The binding site on this target, the small ribosomal subunit protein bS6 from Planctomycetota, is a mixed chemical surface. Exposed strands carry greasy and aromatic side chains right beside acids and arginines, with helices and a loop at the edges. A binder has to cover the nonpolar parts without leaving charges or backbone groups short of partners.

Target sequence: MPNVPTVSYEAMFLFPQGATADLKGAVEHIKDILTRNGATIIALKKWGDRPLAYPIDKQKRGLYILCYFSVTTDKLGTIERSFNLSEQIIRQLIVRADHLTLEEMQAAEGQADLLIEANLRAESAPAPAAPAAAAPNA

The starting binder, a 115-residue nanobody: EVQLVESGGGLVQTGDSLRLSCAASGSITSDASLAWFRQAPGKQRELVARVPIFGFILYADFAKVRFTISRDTAKQTVYLQMSSLRPEDTAVYYCAVDNLYSSYWGQGTQVTVSS

Co-folded model of the target and the binder:
């Protein structure tokens, strides 16, 4: 039986600013790739709409999404390849993050919680937020 | 392979400033994530500041105003500038570097802040 460890990872994704007017689409794309490869999503956070250091595909700005996830190490290559082949993602980088606690990965200040935000937008507006996870945007 | 050595710790007074350095003996590329952690006696290790890939910075709430993380890629060095130190900042401070395949952890440097 394989004895493959589960490791936590930090990923940053760059999307085109105009191509992802629907945050739901970007979030679902990331979630689909991760979950079909057995990953558990710990956090997804909009990092920002930022100027790029240099133009990429004639884009001067991009949408950055920060993700923490865990997966067995044997799945990482398939995940990375899937993100590299994505027509929606301009760039991605993944590094290990197993030094961080669950609380540290889920902590965000000044960033929207994309898991909560995407679910609210996927439902017809404006359902009241769930109590324990009352979304800051609700 | 990267080896990390922290330095710059010591005994200081409340209100003082202190700069920690983390020297790397291997290549730290721009696509590595960098961090400082701390562990006070009897406490769990906690994040102080992290530079995710792409170079944006995350601070723990207690560090946002008083601490600044930075890097000098040419010197393969990560810094933590600490100001307005308090006794609660007393801890061993650890440097960490993460890339896709490996995580590296320093041995720590002691910071003690007296009242």
């Amino acid at each position: 039986m394989p004895n493959v460890p589960t490791v936590s990872y930090e990923a940053m994704f760059l999307f085109p600013q105009g191509a992802t007017a629907d945050l739901k689409g970007a979030v679902e794309h990331i979630k689909d790739i991760l979950t079909r490869n057995g990953a558990t999503i710990i956090a997804l956070k909009k990092w920002g709409d930022r100027p790029l250091a240099y133009p990429i595909d004639k884009q001067k700005r991009g949408l950055y999404i920060l993700c923490y996830f865990s997966v067995t190490t044997d799945k990482l290559g398939t995940i990375e390849r899937s993100f590299n082949l994505s027509e929606q993602i301009i760039r991605q980088l993944i590094v290990r993050a197993d030094h961080l606690t669950l609380e540290e990965m889920q902590a965000a200040e000044g960033q929207a919680d994309l898991l909560i935000e995407a679910n609210l937008r996927a439902e017809s507006a404006p359902a009241p937020a769930a109590p324990a996870a009352a979304a800051p945007n609700a | 392979e990267v080896q990390l050595v922290e330095s710059g710790g010591g005994l200081v007074q409340t209100g003082d400033s202190l700069r920690l350095s983390c020297a790397a003996s291997g290549s730290i590329t721009s696509d590595a994530s960098l961090a400082w952690f701390r562990q006070a006696p009897g406490k769990q290790r906690e994040l102080v500041a992290r530079v995710p890939i792409f170079g944006f910075i995350l601070y723990a709430d207690f560090a946002k105003v008083r601490f600044t993380i930075s890097r000098d890629t040419a010197k393969q060095t990560v810094y933590l500038q600490m100001s307005s130190l308090r006794p609660e900042d007393t801890a061993v401070y650890y440097c960490a570097v993460d890339n896709l395949y490996s995580s590296y952890w320093g041995q720590g440097t002691q910071v003690t802040v007296s009242s």

The structures are computed, not measured, and each edit's effect is inferred from how a prediction rates the interface. Numbering is sequential along each chain, with no antibody scheme. Each step edits the current lead, initially the starting design.

## Step 1: L100V and Y101G

In the binder's CDR3, Leu100 rests against target Leu76 and Ile94, while Tyr101 grazes target Arg96. The L100V/Y101G variant looks like a worse binder than the current lead in the prediction. It has no reliable pose. Shorter reach and a floppier loop are both plausible causes, and the pair is dropped.

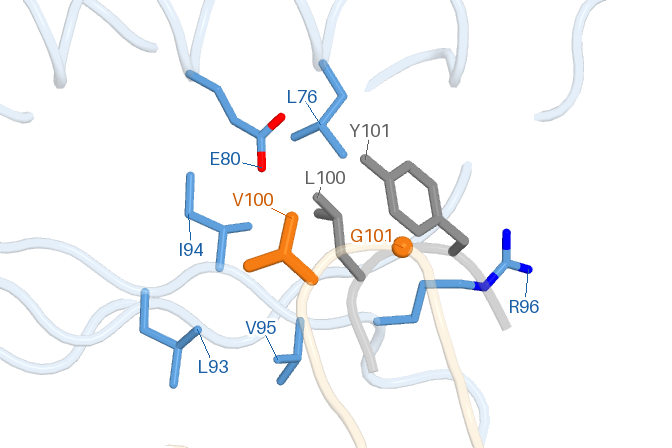
L100V and Y101G near target Leu76, Ile94 and Arg96, with old side chains in gray, new ones in orange and target residues in blue. Here and below, any dashes link polar atoms that lie close in one sampled model; some don't hold up in repeat predictions, and the text doesn't count them.

## Step 2: N99D

Binder Asn99 makes a backbone-to-backbone hydrogen bond with target Arg96. Where N99D is made, predicted affinity slips. The model cannot place this variant with confidence, so contacts offer no explanation, and Asn99 stays.

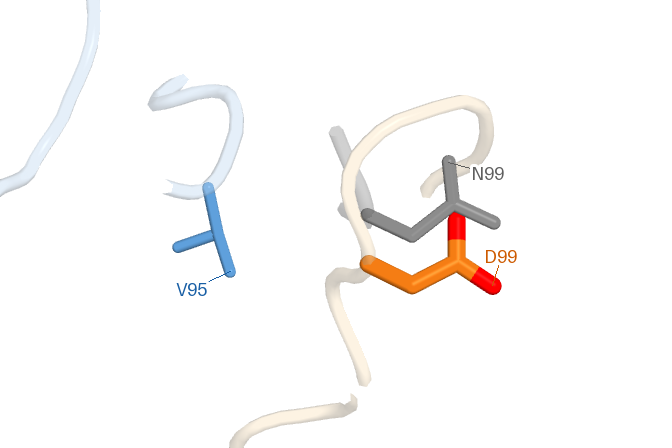
N99D beside target Val95.

## Step 3: N99E

The same Asn99, with its backbone bond to target Arg96, now becomes the longer acid. According to the prediction, N99E makes the binder better at holding the target, and it becomes the current lead. The backbone bond persists and no new contact explains the gain. Since aspartate fares worse, charge alone is unlikely to be the reason; glutamate may better suit an extended backbone.

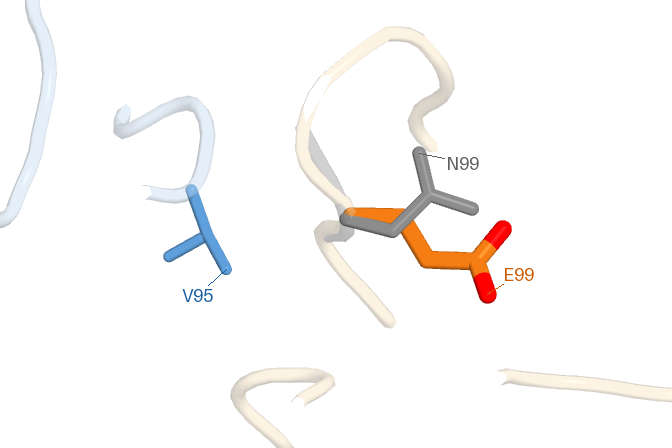
N99E beside target Val95.

## Step 4: L100F

This edit puts an aromatic ring where binder Leu100 meets target Leu76 and Ile94. Compared with the current lead, L100F produces looser predicted binding and is discarded. No dependable pose emerges, but a rigid ring may fit poorly between this helix and strand.

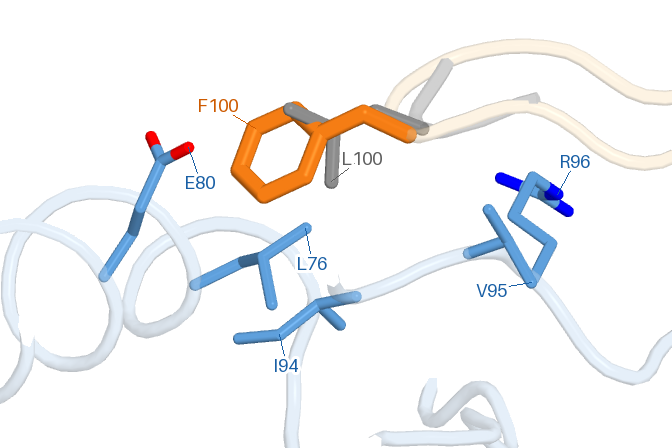
L100F near target Leu76, Glu80 and Ile94.

## Step 5: I53L and D98S

Ile53 in the binder's CDR2 leans on target Leu93. Binder Asp98, in CDR3, contacts target Val95 and Arg96, hydrogen bonds to His99, and sits near the target's own Asp98. In silico, I53L with D98S should raise affinity greatly, and both edits join the current lead.

Leu53 spreads across target Glu10, Ala11, Met12, Leu93, Ile94 and Val95. Ser98 keeps the Val95 contact and His99 bond, and adds a hydrogen bond to the Arg96 backbone. Binder Tyr101 also reaches target Leu76, although framework Leu47 loses its contacts. Broader strand coverage and relief of acid-acid repulsion could both contribute, but their shares cannot be separated.

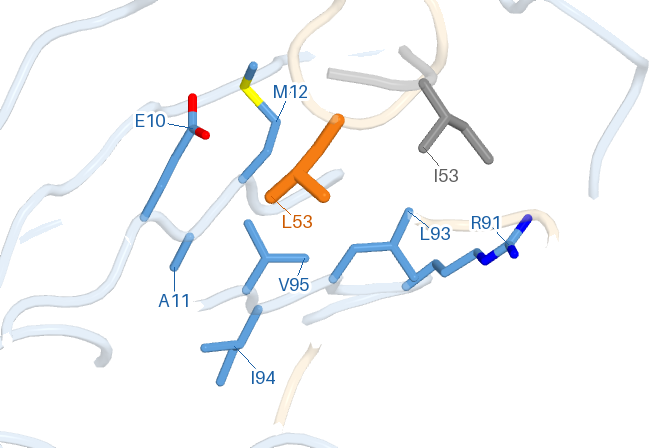
I53L among target Glu10, Ala11, Met12, Leu93, Ile94 and Val95.

## Step 6: S98P

Binder Ser98 touches target Val95 and hydrogen bonds to His99 and the Arg96 backbone. The modelled S98P variant looks like a far worse binder than the current lead, so serine stays. There is no trustworthy pose. Proline has neither a hydroxyl nor a backbone NH, and probably cannot sustain those bonds.

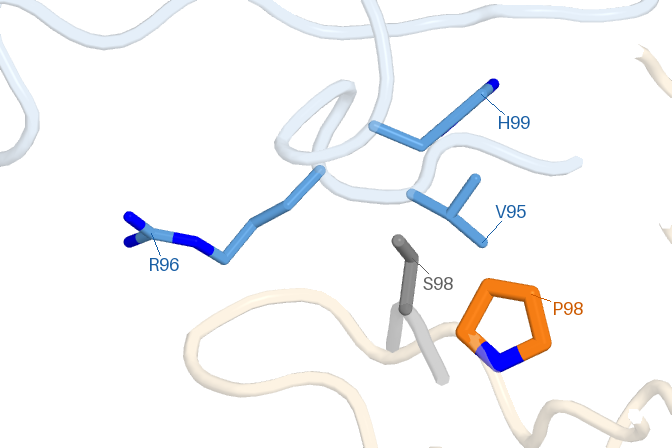
S98P near target Val95, Arg96 and His99.

## Step 7: S33V and L100I

Ser33 in the binder's CDR1 brushes target Glu10 and Val95, and binder Leu100 lies against target Leu76 and Ile94. Where S33V and L100I are made, predicted affinity is about preserved. Val33 settles against Val95 and Ile100 adds target Glu80, while binder Phe56 loses target Met12. These small changes may cancel, and neither edit is kept.

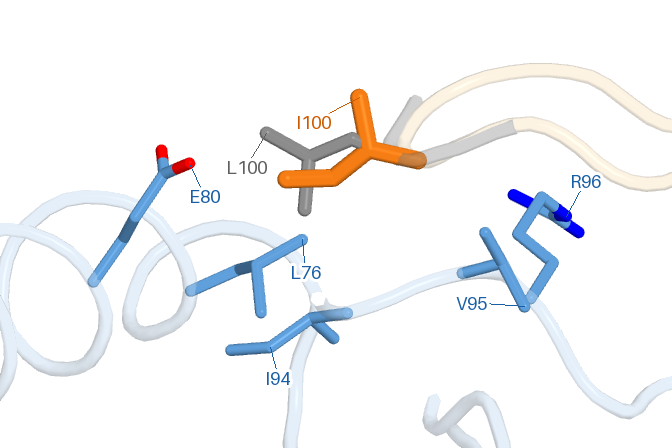
L100I near target Leu76, Glu80 and Ile94.

## Step 8: F56D and V97G

Phe56 in the binder's CDR2 covers target Met12, Trp47, Arg50 and Tyr64, whereas binder Val97 only skims target His99. According to the prediction, F56D with V97G makes the binder much worse at holding the target, and both are rejected.

Asp56 forms a salt bridge with target Arg50 but abandons the rest of the patch, and binder Leu53 loses target Ala11 and Met12. An exposed ion pair is probably poor compensation for a buried ring, though Gly97 may also loosen CDR3.

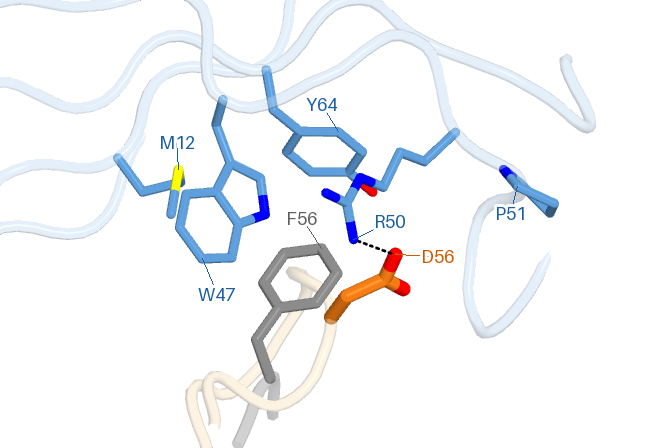
F56D near target Met12, Trp47, Arg50 and Tyr64.

## Step 9: L100M

Binder Leu100, against target Leu76 and Ile94, becomes an unbranched methionine. Set against the current lead, L100M produces roughly equivalent predicted binding and is not adopted. Met100 keeps Leu76 and trades Ile94 for Glu80, which suggests that a flexible chain has more than one acceptable placement here.

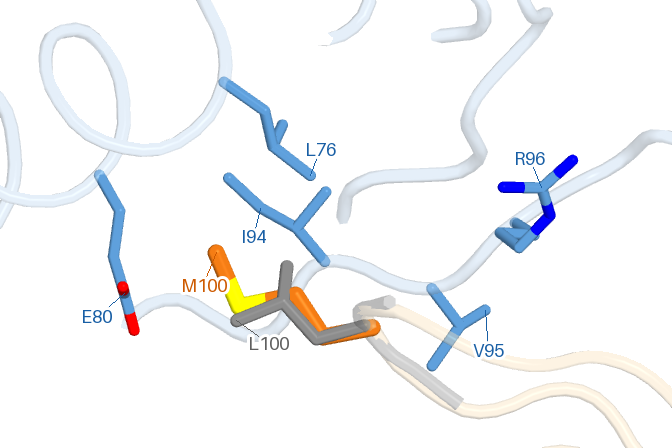
L100M near target Leu76, Glu80 and Ile94.

## Step 10: S103P

Ser103 in the binder's CDR3 contacts target Arg96 and hydrogen bonds to target Asp98. In silico, S103P should lower affinity sharply, so the current lead stands. The variant finds no convincing pose. Proline removes the hydrogen-bond donors and restricts the backbone, either of which could upset this end of the loop.

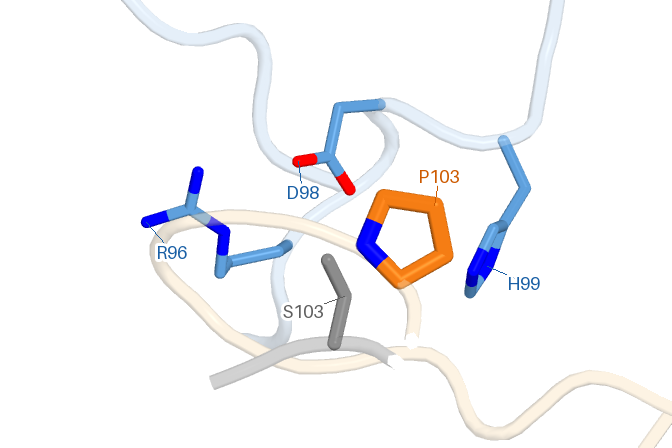
S103P laid onto the earlier design's pose, near target Arg96, Asp98 and His99.

## Step 11: Y101D

Binder Tyr101 lies against target Leu76. The Y101D variant looks like a worse binder than the current lead in the model and is dropped. Asp101 makes only a glancing contact with target Arg96. The likely cost is lost cover for Leu76, with no salt bridge gained in return.

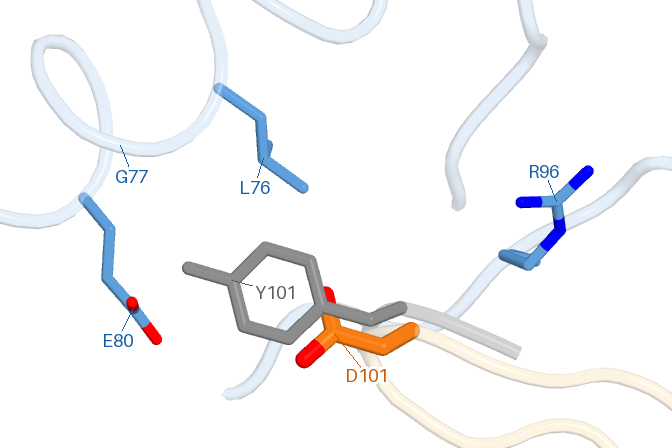
Y101D near target Leu76, Glu80 and Arg96.

## Step 12: L53F and E99R

Binder Leu53 spans target Glu10 to Met12 and Leu93 to Val95, and binder Glu99 pairs its backbone with target Arg96. Where L53F and E99R are made, computed affinity falls steeply, and neither is kept.

Phe53 retains only Ala11, Met12 and Leu93, and neighboring binder Phe54 loses Leu93. Arg99 keeps the backbone bond. The ring may be too bulky to lie along the strands, or the charge reversal near Arg96 may hurt.

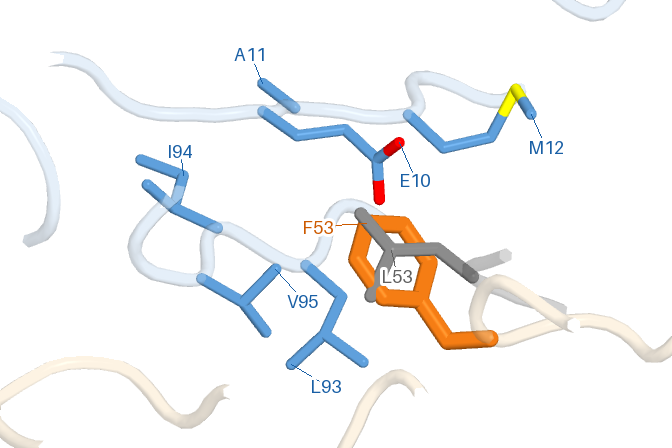
L53F near target Ala11, Met12, Leu93 and Val95.

## Step 13: E99N and L100Y

Binder Glu99 holds the backbone of target Arg96, and binder Leu100 sits on target Leu76 and Ile94. According to the prediction, E99N with L100Y leaves the binder far worse at holding the target, so both are discarded.

Asn99 keeps the backbone bond. Tyr100 touches Leu76 and hydrogen bonds to target Glu80 but misses Ile94, and binder Tyr101 comes off Leu76. Undoing N99E probably costs something, and the result also fits the earlier trouble with a ring at position 100.

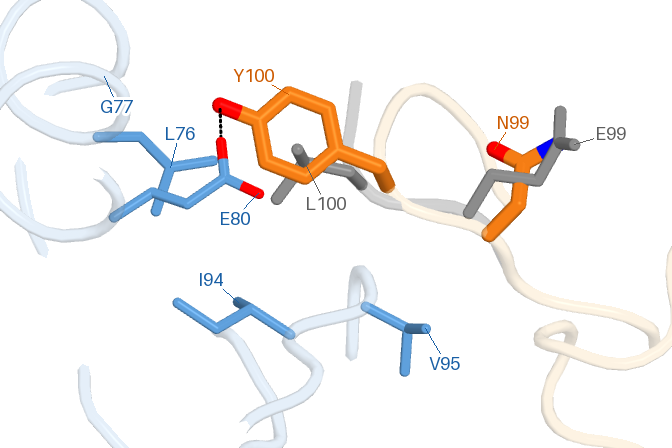
L100Y and E99N near target Leu76, Glu80, Ile94 and Val95.

## Step 14: P52M

Pro52 in the binder's CDR2 has only a faint contact with target Glu10. Compared with the current lead, P52M produces tighter predicted binding and is carried forward. Met52 reaches target Trp47 and Leu66. Its long, pliable side chain apparently covers nonpolar surface that proline is too short to use.

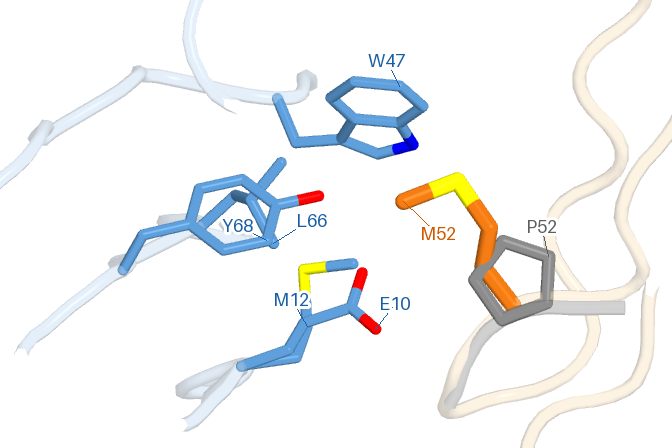
P52M near target Glu10, Trp47 and Leu66.

## Step 15: L100R

This edit introduces a positive charge where binder Leu100 contacts target Leu76 and Ile94. In silico, L100R should not appreciably alter affinity, and leucine stays. Arg100 gives up both hydrophobic partners and forms a salt bridge with target Glu80, seemingly an even trade.

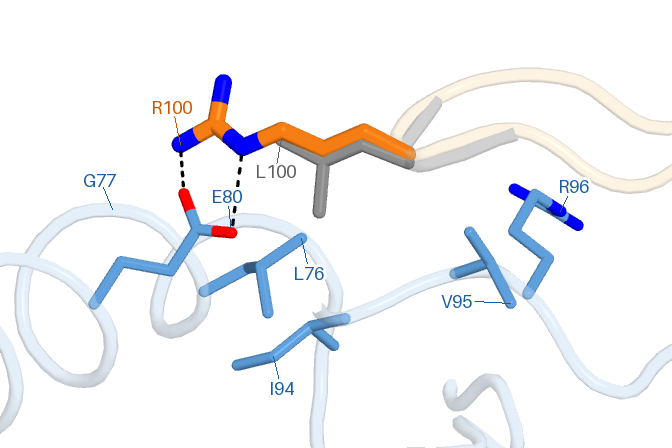
L100R near target Leu76, Glu80 and Ile94.

## Step 16: M52T and S103T

Binder Met52 touches target Trp47 and Leu66, while binder Ser103 contacts target Arg96 and hydrogen bonds to target Asp98. The predicted M52T/S103T variant looks like a worse binder than the current lead and is set aside.

Thr52 hydrogen bonds to target Glu10 but leaves Trp47 and Leu66. Thr103 keeps the Asp98 bond and shifts from Arg96 to target His99, and binder Ser98 loses its bond to that histidine. Either the lost nonpolar cover or the rearranged CDR3 could be responsible.

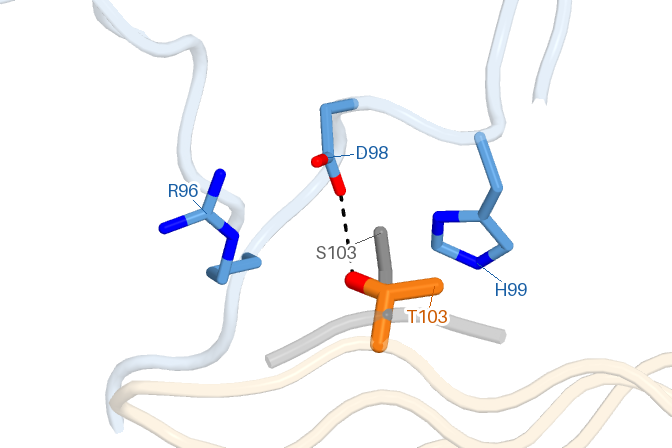
S103T near target Arg96, Asp98 and His99.

## Step 17: F54R and G55L

Phe54 in the binder's CDR2 nestles among target Met12, Tyr64, Arg91, Gln92 and Leu93, while binder Gly55 has no consistent partner. Where F54R and G55L are made, predicted affinity declines, and the pair is dropped.

The pose shifts, Arg54 finds no lasting contact, and Leu55 merely grazes Tyr64. Arginine seems ill suited to a largely nonpolar patch bordered by Arg91, although replacing glycine may also strain the turn.

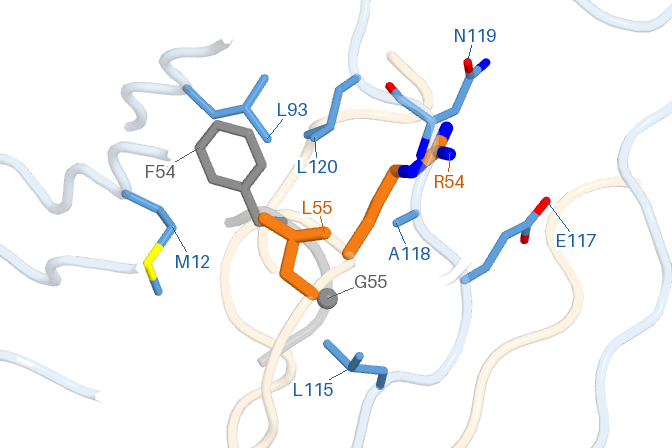
F54R and G55L, with the old binder laid onto the new pose, near target Met12, Leu93 and residues from Leu115 to Leu120.

## Step 18: S102D

Ser102 in the binder's CDR3 only brushes target Arg96. According to the prediction, S102D makes the binder no better or worse at holding the target, so it is not kept. Asp102 is just as peripheral and forms no salt bridge, probably because it remains mostly in solvent.

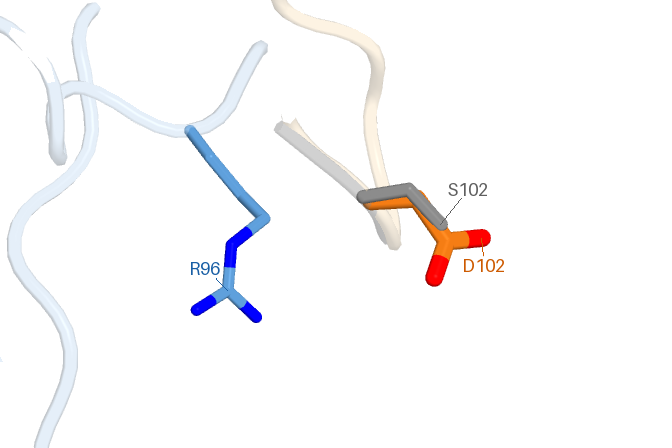
S102D beside target Arg96.

## What this target wants

The best design comes from step 14 and carries P52M, I53L, D98S and N99E. It is predicted to bind far better than the start, with a confidently modelled interface.

Final sequence: EVQLVESGGGLVQTGDSLRLSCAASGSITSDASLAWFRQAPGKQRELVARVMLFGFILYADFAKVRFTISRDTAKQTVYLQMSSLRPEDTAVYYCAVSELYSSYWGQGTQVTVSS

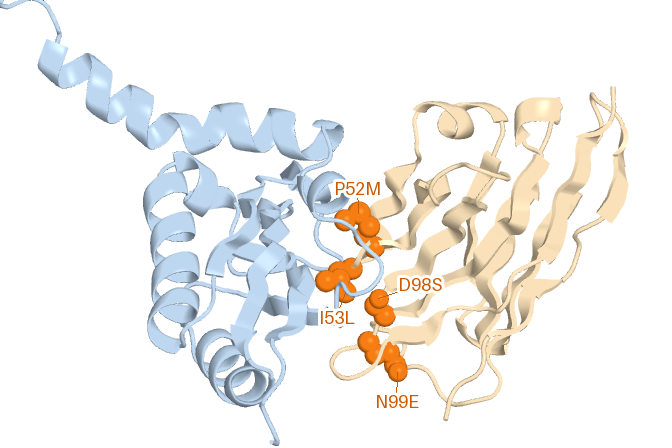
The whole final complex, with the target in pale blue, the binder in pale orange and side chains that differ from the start as orange spheres.

The predictions favor a hydrophobic CDR2 laid across the target's strands. That means Met52 reaching Trp47 and Leu66, Leu53 lying over Met12, Leu93 and Val95, and aromatic rings at 54 and 56 around Met12 and Tyr64. Variants with a ring at 53, a short polar residue at 52, or a charge at 54 or 56 all fare worse, though each carries a second edit. Salt bridges from binder Arg50 to target Glu10 and binder Lys64 to target Glu109 appear in both the starting and final models, but are untested.

In CDR3, the predictions favor small hydrogen-bonding residues at 98 and 103, facing target Arg96, Asp98 and His99, and strongly disfavor proline at either. Position 99 binds through its backbone and does better as glutamate than as asparagine or aspartate. Position 100 accepts leucine, methionine, arginine and apparently isoleucine, but aromatic rings there are best avoided. Tyr101 is preferred to an acid beside target Leu76, while position 102 looks tolerant. Overall, new salt bridges or hydrogen bonds that come at the expense of nonpolar contact are predicted to break even at best.